Reading a minibinder's interface with an acetolactate synthase small subunit

The target, an acetolactate synthase small subunit from Acidobacteriota, has the sequence: MAKHILAALVENRPGVLARVSNLFRRRSFNIDSLSVGRTQHENLSRMTIVMESDTAEADRLVKNLYKLVDVVHVDHLHSQPSVARDMALVKVKASSENRREVIQLCDIFRARIIDVAAESLVVEITGEEEKLGHFTELVRPFGIVEMVRTGVIAMGRGSHTLKDEGYKPNRGRSSSRRSVL

The starting binder, 63 residues long, is: RRLDRDDREKQEAWAMVLAQFNAAAQELIYEYRRRGKDGKSKEEFQREFSELIERFDRRMEAL

Binder helix 1 lies along the target strand D32 to R38 and reaches target E129, E137 and R140. Binder helix 2 meets the target's P14 loop and the helix running from V16 to R25. All structures and binding outcomes here are computed, not measured.

Each candidate is made from, and compared with, the template, meaning the best design so far. Residues are the binder's unless marked as the target's.

Q: Does R34E+M60K weaken predicted binding?

A: Yes, greatly, and no reliable pose emerges. In the template, R34 sits near the like-charged target R140, and M60 rests on target L17. Glutamate looks suitable beside R140, so the likelier cost is a charged lysine against a hydrophobic leucine.

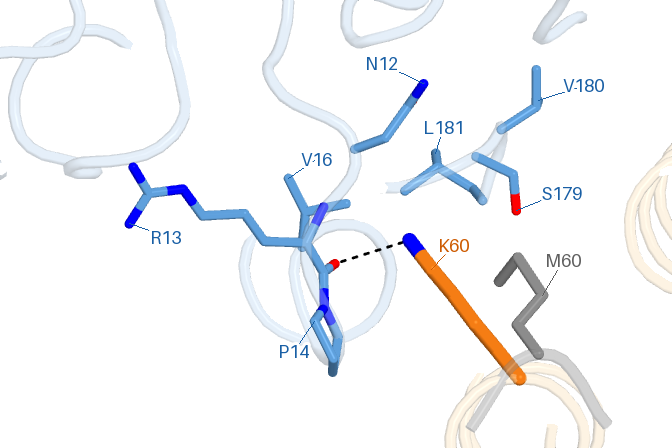
M60K near target R13, P14 and V16, with the old side chain gray, the new one orange and target residues blue. Dashes in these pictures mark polar contacts in a single prediction; only those that persist from model to model count as bonds in the text.

Q: What is the expected effect of A15R+D57V on binding?

A: A large loss, with no dependable placement. A15 touches target R38, which would probably repel an arginine. D57 hydrogen-bonds to the backbone of target A18, something valine's side chain cannot do.

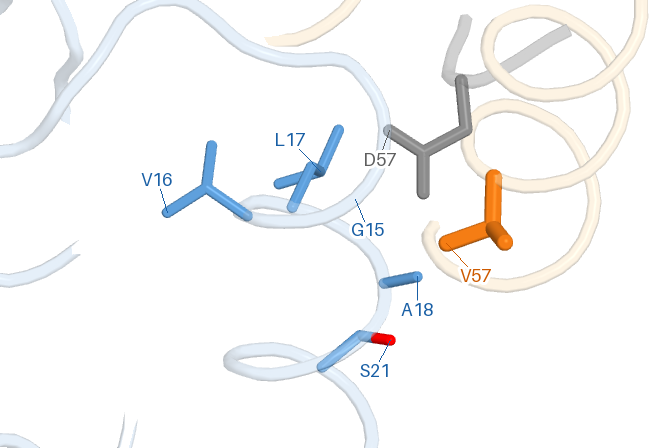
D57V beside target G15 to A18.

Q: Is predicted binding lost with E12D+N22R+A25T?

A: Yes, it falls sharply and the pose becomes uncertain. E12 and A25 only graze the target, whereas N22 lies against target S35 and V36 and hydrogen-bonds to the latter's backbone. A long arginine may not fit so close to the strand.

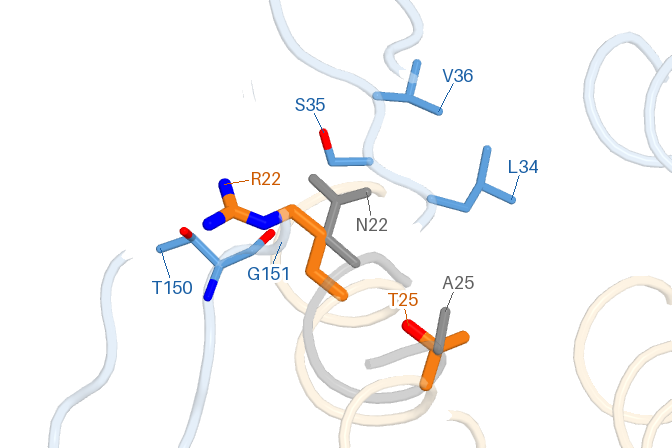
N22R+A25T laid onto the template's pose, near target L34, S35 and V36.

Q: Does A15D+I53L weaken modelled binding?

A: No, it strengthens it, and this becomes the template. D15 adds a salt bridge to the contact alanine made with target R38. L53 keeps target L17 and S21 but trades A18 for V20, reaching more hydrophobic surface. Elsewhere, E54 pairs with target R25 as S50 releases it, F49 meets target F24, and W14 loses its hydrogen bond to target N12. Either mutation could supply the gain.

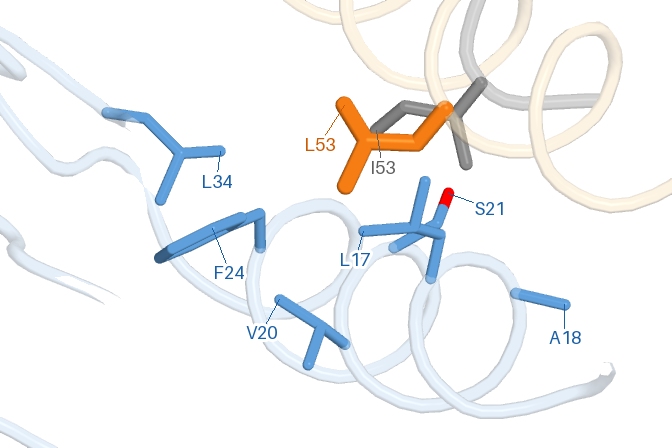
I53L among target L17, V20, S21 and F24.

Q: Briefly, what should F56Y+D57G do to binding?

A: It is expected to diminish it severely, leaving no trustworthy pose. F56 merely brushes target L17. D57 now hydrogen-bonds to the backbone of target G15, V16 and L17, at the start of a helix, where exposed amide groups welcome a carboxylate. Glycine removes that cap and may also loosen binder helix 2.

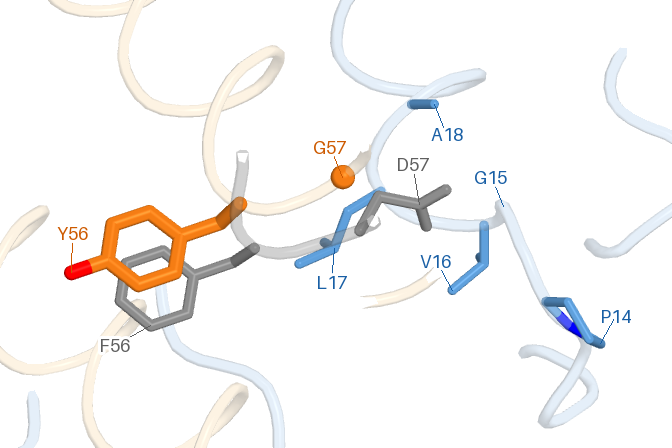
F56Y+D57G beside target P14 to A18.

Q: Is predicted binding lost with F49L+D57S+M60Q?

A: Yes, it drops steeply, and the binder is not reliably placed. F49 covers target F24, I31 and L34, and leucine is smaller. Serine lacks the reach and charge of D57 at the helix start, while glutamine puts a polar group where M60 meets target L17. Any of these could contribute.

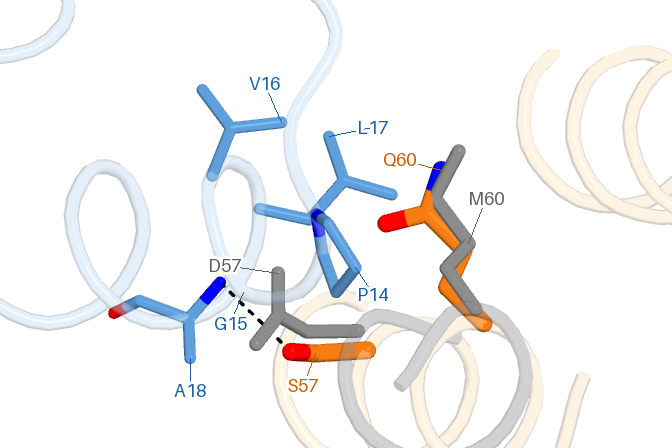
D57S+M60Q near target G15, V16 and L17.

Q: Does R1S+D7K+F49L weaken predicted binding?

A: No, it improves it, and the template now takes these mutations. Position 1 stays clear of the target. D7 had no lasting contact, but K7 forms a salt bridge with target E42, a plausible source of the gain. L49 keeps target F24 while giving up I31 and L34, and D57 regains the backbone of target A18. Since F49L is tolerated here, D57S and M60Q become the stronger suspects in the previous candidate.

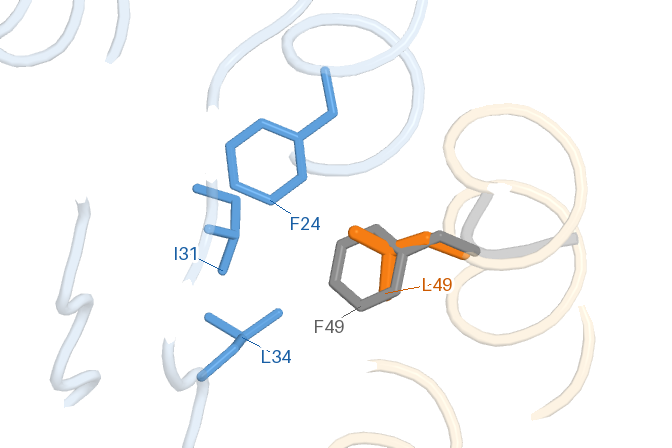
F49L facing target F24, I31 and L34.

Q: What is the expected effect of L3I+Q26H+R34K on binding?

A: A large decline, without a credible pose. L3 is away from the interface, and K34 keeps the charge that R34 holds near target R140. Suspicion therefore falls on Q26, which hydrogen-bonds to target S33 and the L34 backbone while lying against target R149 to G151. A rigid histidine ring may not reproduce that geometry.

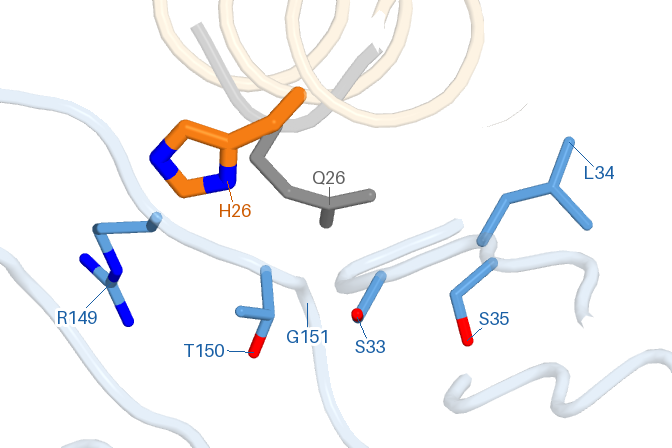
Q26H between target S33 to S35 and R149 to G151.

Q: Is modelled binding lost with A23I+L53Y?

A: Yes, it declines heavily, and no pose is convincing. A23 just skims target V148 and R149, while L53 nestles among target L17, V20, S21 and F24. Both replacements add bulk, and tyrosine in particular may overfill its site.

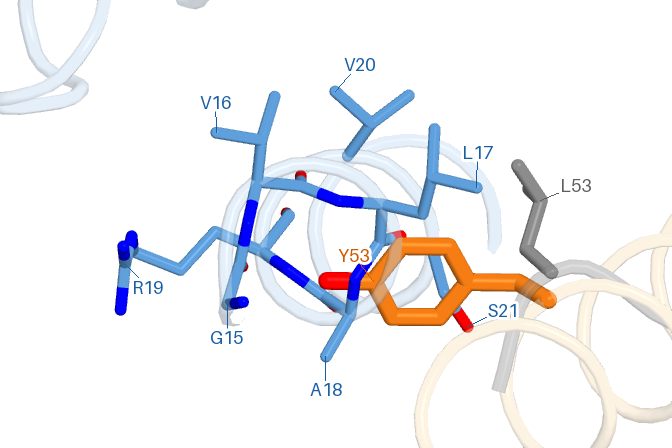
L53Y laid onto the template's pose, against target L17 to S21.

Q: Does K7H+L18I weaken predicted binding?

A: Yes, greatly. H7 makes a hydrogen bond to target E42 in place of lysine's salt bridge. I18 still touches target V36, but W14 slips off target R13 and P14, and F21 moves from target L17 to V36. Isoleucine's branching near the backbone may shift how helix 1 sits, though its effect is not isolated.

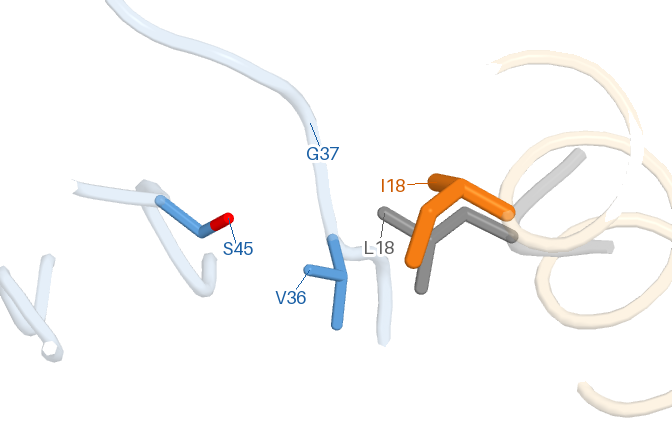
L18I beside target V36 and G37.

Q: In short, how should Q11L+K42R+Q46L affect binding?

A: It is expected to diminish it. L11 touches target R38 as glutamine did. R42 stays on target S28 but drops lysine's hydrogen bond to target N30, and L46 loses glutamine's bond to the target F29 backbone, retaining only glancing contacts. This target loop seems to prefer polar partners. W14 also leaves target R13 and P14.

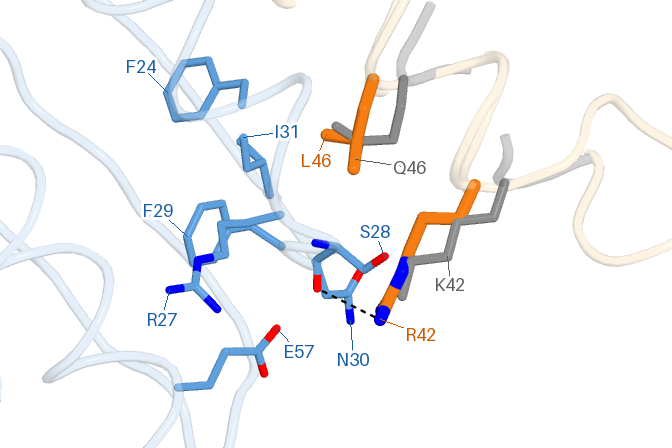
K42R+Q46L along target R27 to N30.

Q: Is predicted binding lost with E54Q+D57W?

A: Yes, by a wide margin, with the pose left unresolved. E54 hydrogen-bonds to target S21 and pairs with target R25, a salt bridge neutral glutamine cannot make. Tryptophan replaces the compact D57 cap on target G15 to A18 with a ring that is probably too large.

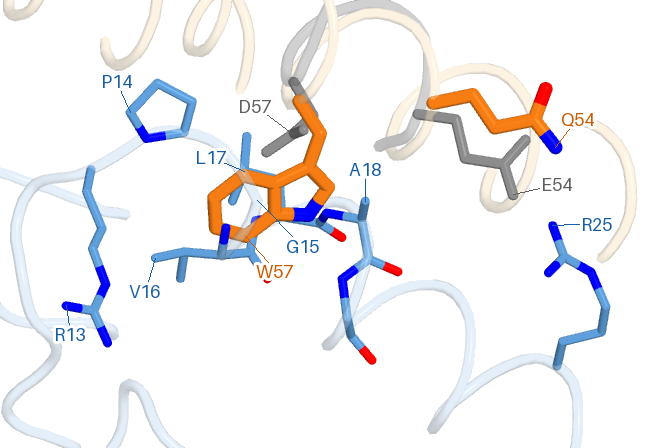
E54Q+D57W laid onto the template's pose, near target G15 to A18 and R25.

Q: Does W14H+S50E weaken modelled binding?

A: Yes, severely. W14 spreads over target N12, R13 and P14, whereas the smaller H14 makes no lasting contact. E50 turns serine's faint contact into a salt bridge with target R25, but L53 loses target V20 and F24. The new charge pair apparently cannot repay the lost packing.

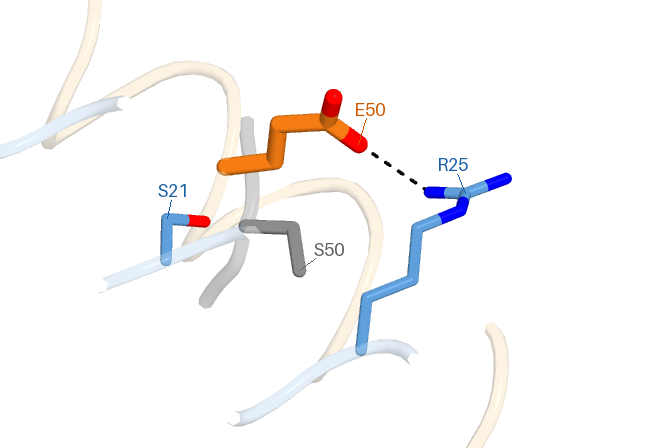
S50E near target S21 and R25.

Q: What is the expected effect of R33L+Q46L on binding?

A: A large loss, and the binder finds no reliable position. R33 forms salt bridges with target D32 and E129, and Q46 hydrogen-bonds to the target F29 backbone. Leucine can do neither job. An earlier candidate with Q46L kept a pose, which hints that R33 matters especially.

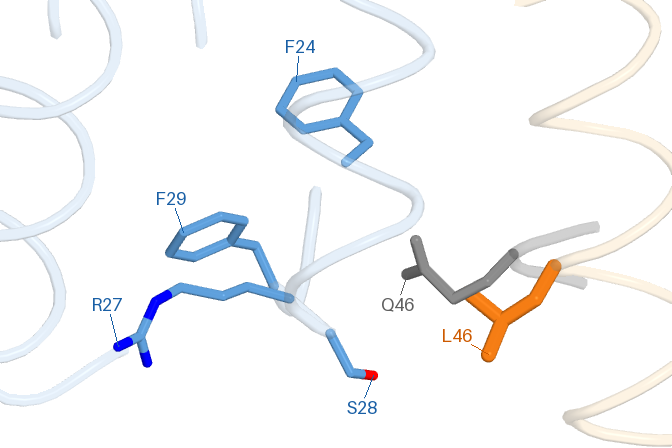
Q46L laid onto the template's pose, near target F24 and R27 to F29.

Q: Is predicted binding lost with Y30E+E61Y?

A: Yes, it declines. Y30 hydrogen-bonds to target E137 and R140 and rests on target M147, and E30 exchanges all this for contact and a salt bridge with target R149. Y61 extends glutamate's contact with target P14 to N12 and R13, but W14 loses P14. The new contacts seem a poor trade for those of Y30.

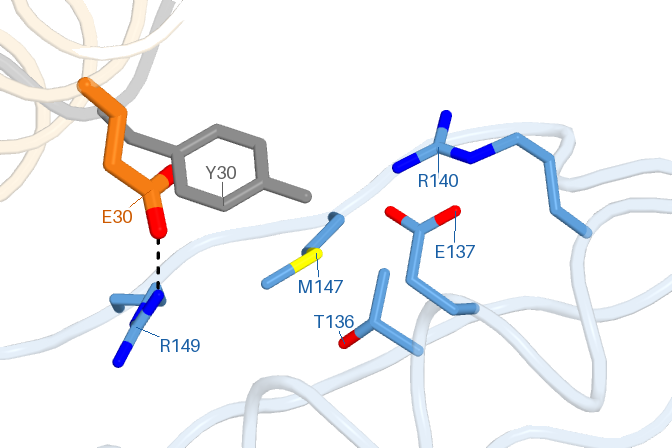
Y30E among target E137, R140, M147 and R149.

Q: Does Q11L+S50I weaken predicted binding?

A: No, it strengthens it, and the candidate becomes the template. L11 keeps the contact with target R38. Where serine only skimmed the surface, I50 packs against target F24 and R25, a good setting for a hydrophobic side chain. Q46 shifts its hydrogen bonding from target F29 to target S28 and the F24 backbone. S50I is the more obvious contributor, but is not tested alone.

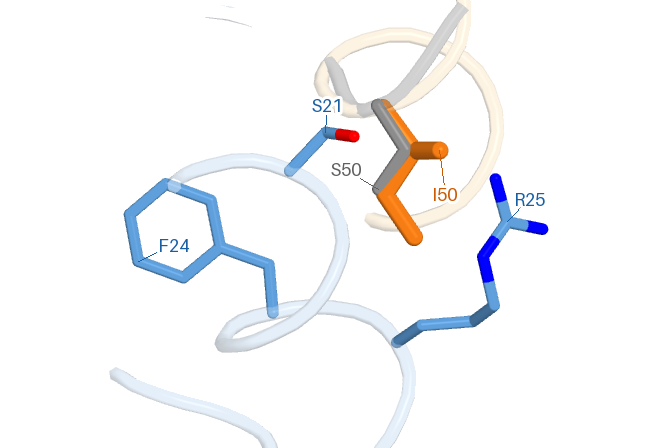
S50I against target S21, F24 and R25.

Q: Briefly, what should Q26Y+L53Q+E61P do to binding?

A: It is expected to diminish it greatly, with no dependable pose. Tyrosine probably disrupts the bonds from Q26 to target S33 and L34. Glutamine makes position 53 polar beside target L17 and F24, and proline may distort the end of helix 2, where E61 meets target P14.

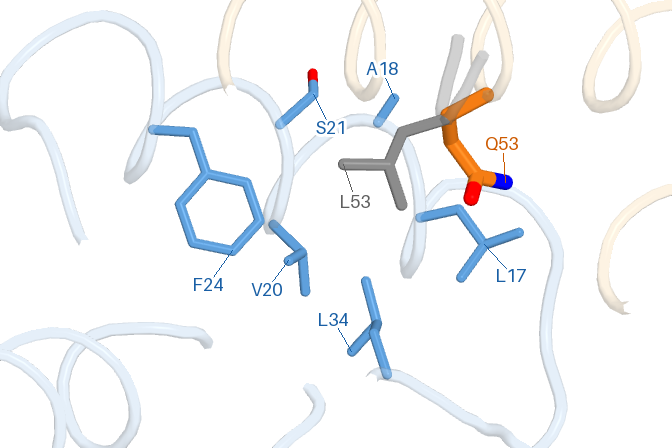
L53Q laid onto the template's pose, among target L17, V20, S21 and F24.

Q: Is modelled binding lost with K42R+R55N?

A: Yes, it declines. K42 now only grazes target S28 and N30, whereas R42 lies against both and hydrogen-bonds to S28. Position 55 has no steady contact either way. The contacts do not explain this result.

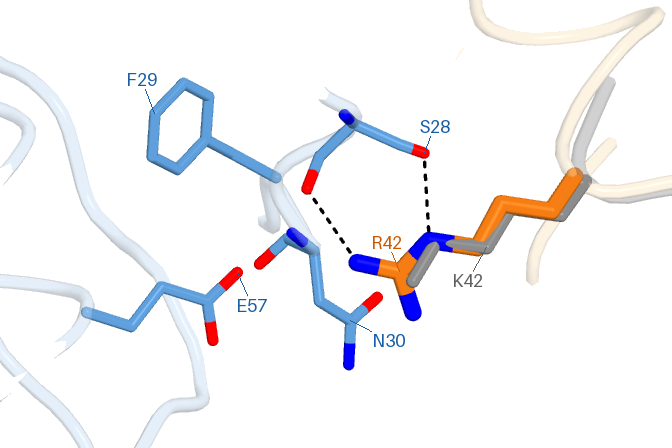
K42R beside target S28, F29 and N30.

The best design carries R1S+D7K+Q11L+A15D+F49L+S50I+I53L. It has a confidently modelled interface and is predicted to bind far better than the start. Its sequence is: SRLDRDKREKLEAWDMVLAQFNAAAQELIYEYRRRGKDGKSKEEFQRELIELLERFDRRMEAL

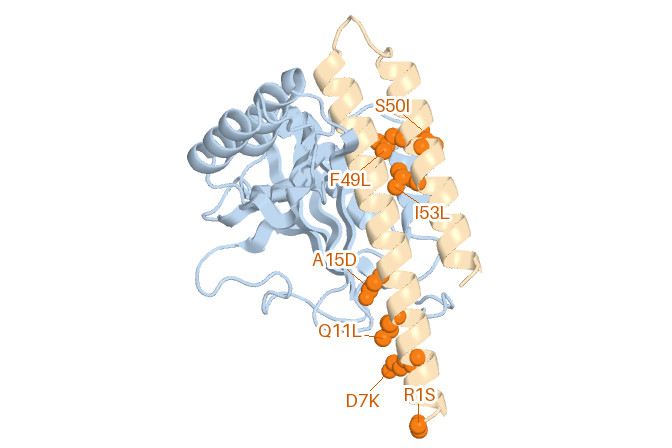
The final complex, with the target pale blue, the binder pale orange and side chains that differ from the start as orange spheres.

Because every candidate combines mutations, the preferences of single positions are inferences. On helix 1, the predictions favor a large aromatic at 14 over target N12 to P14, leucine at 18 on target V36, and F21 against target L17 and L34. They favor the amides N22 and Q26 for bonding to the strand's backbone, and Y30 for target E137, R140 and M147. Charges are best matched: K7 with target E42, D15 with target R38, and R33 with target D32 and E129.

On helix 2, the predictions favor medium-sized hydrophobic side chains at 49, 50, 53 and 60 over the target surface spanning L17 to F24. Polar residues complete the fit: Q46 at the target S28 loop, E54 at target R25, and D57 capping the target helix, a residue whose every replacement accompanies a large predicted loss. They disfavor rings at 26, bulky or polar groups at 53, polar groups at 60, and new salt bridges bought at the cost of established packing.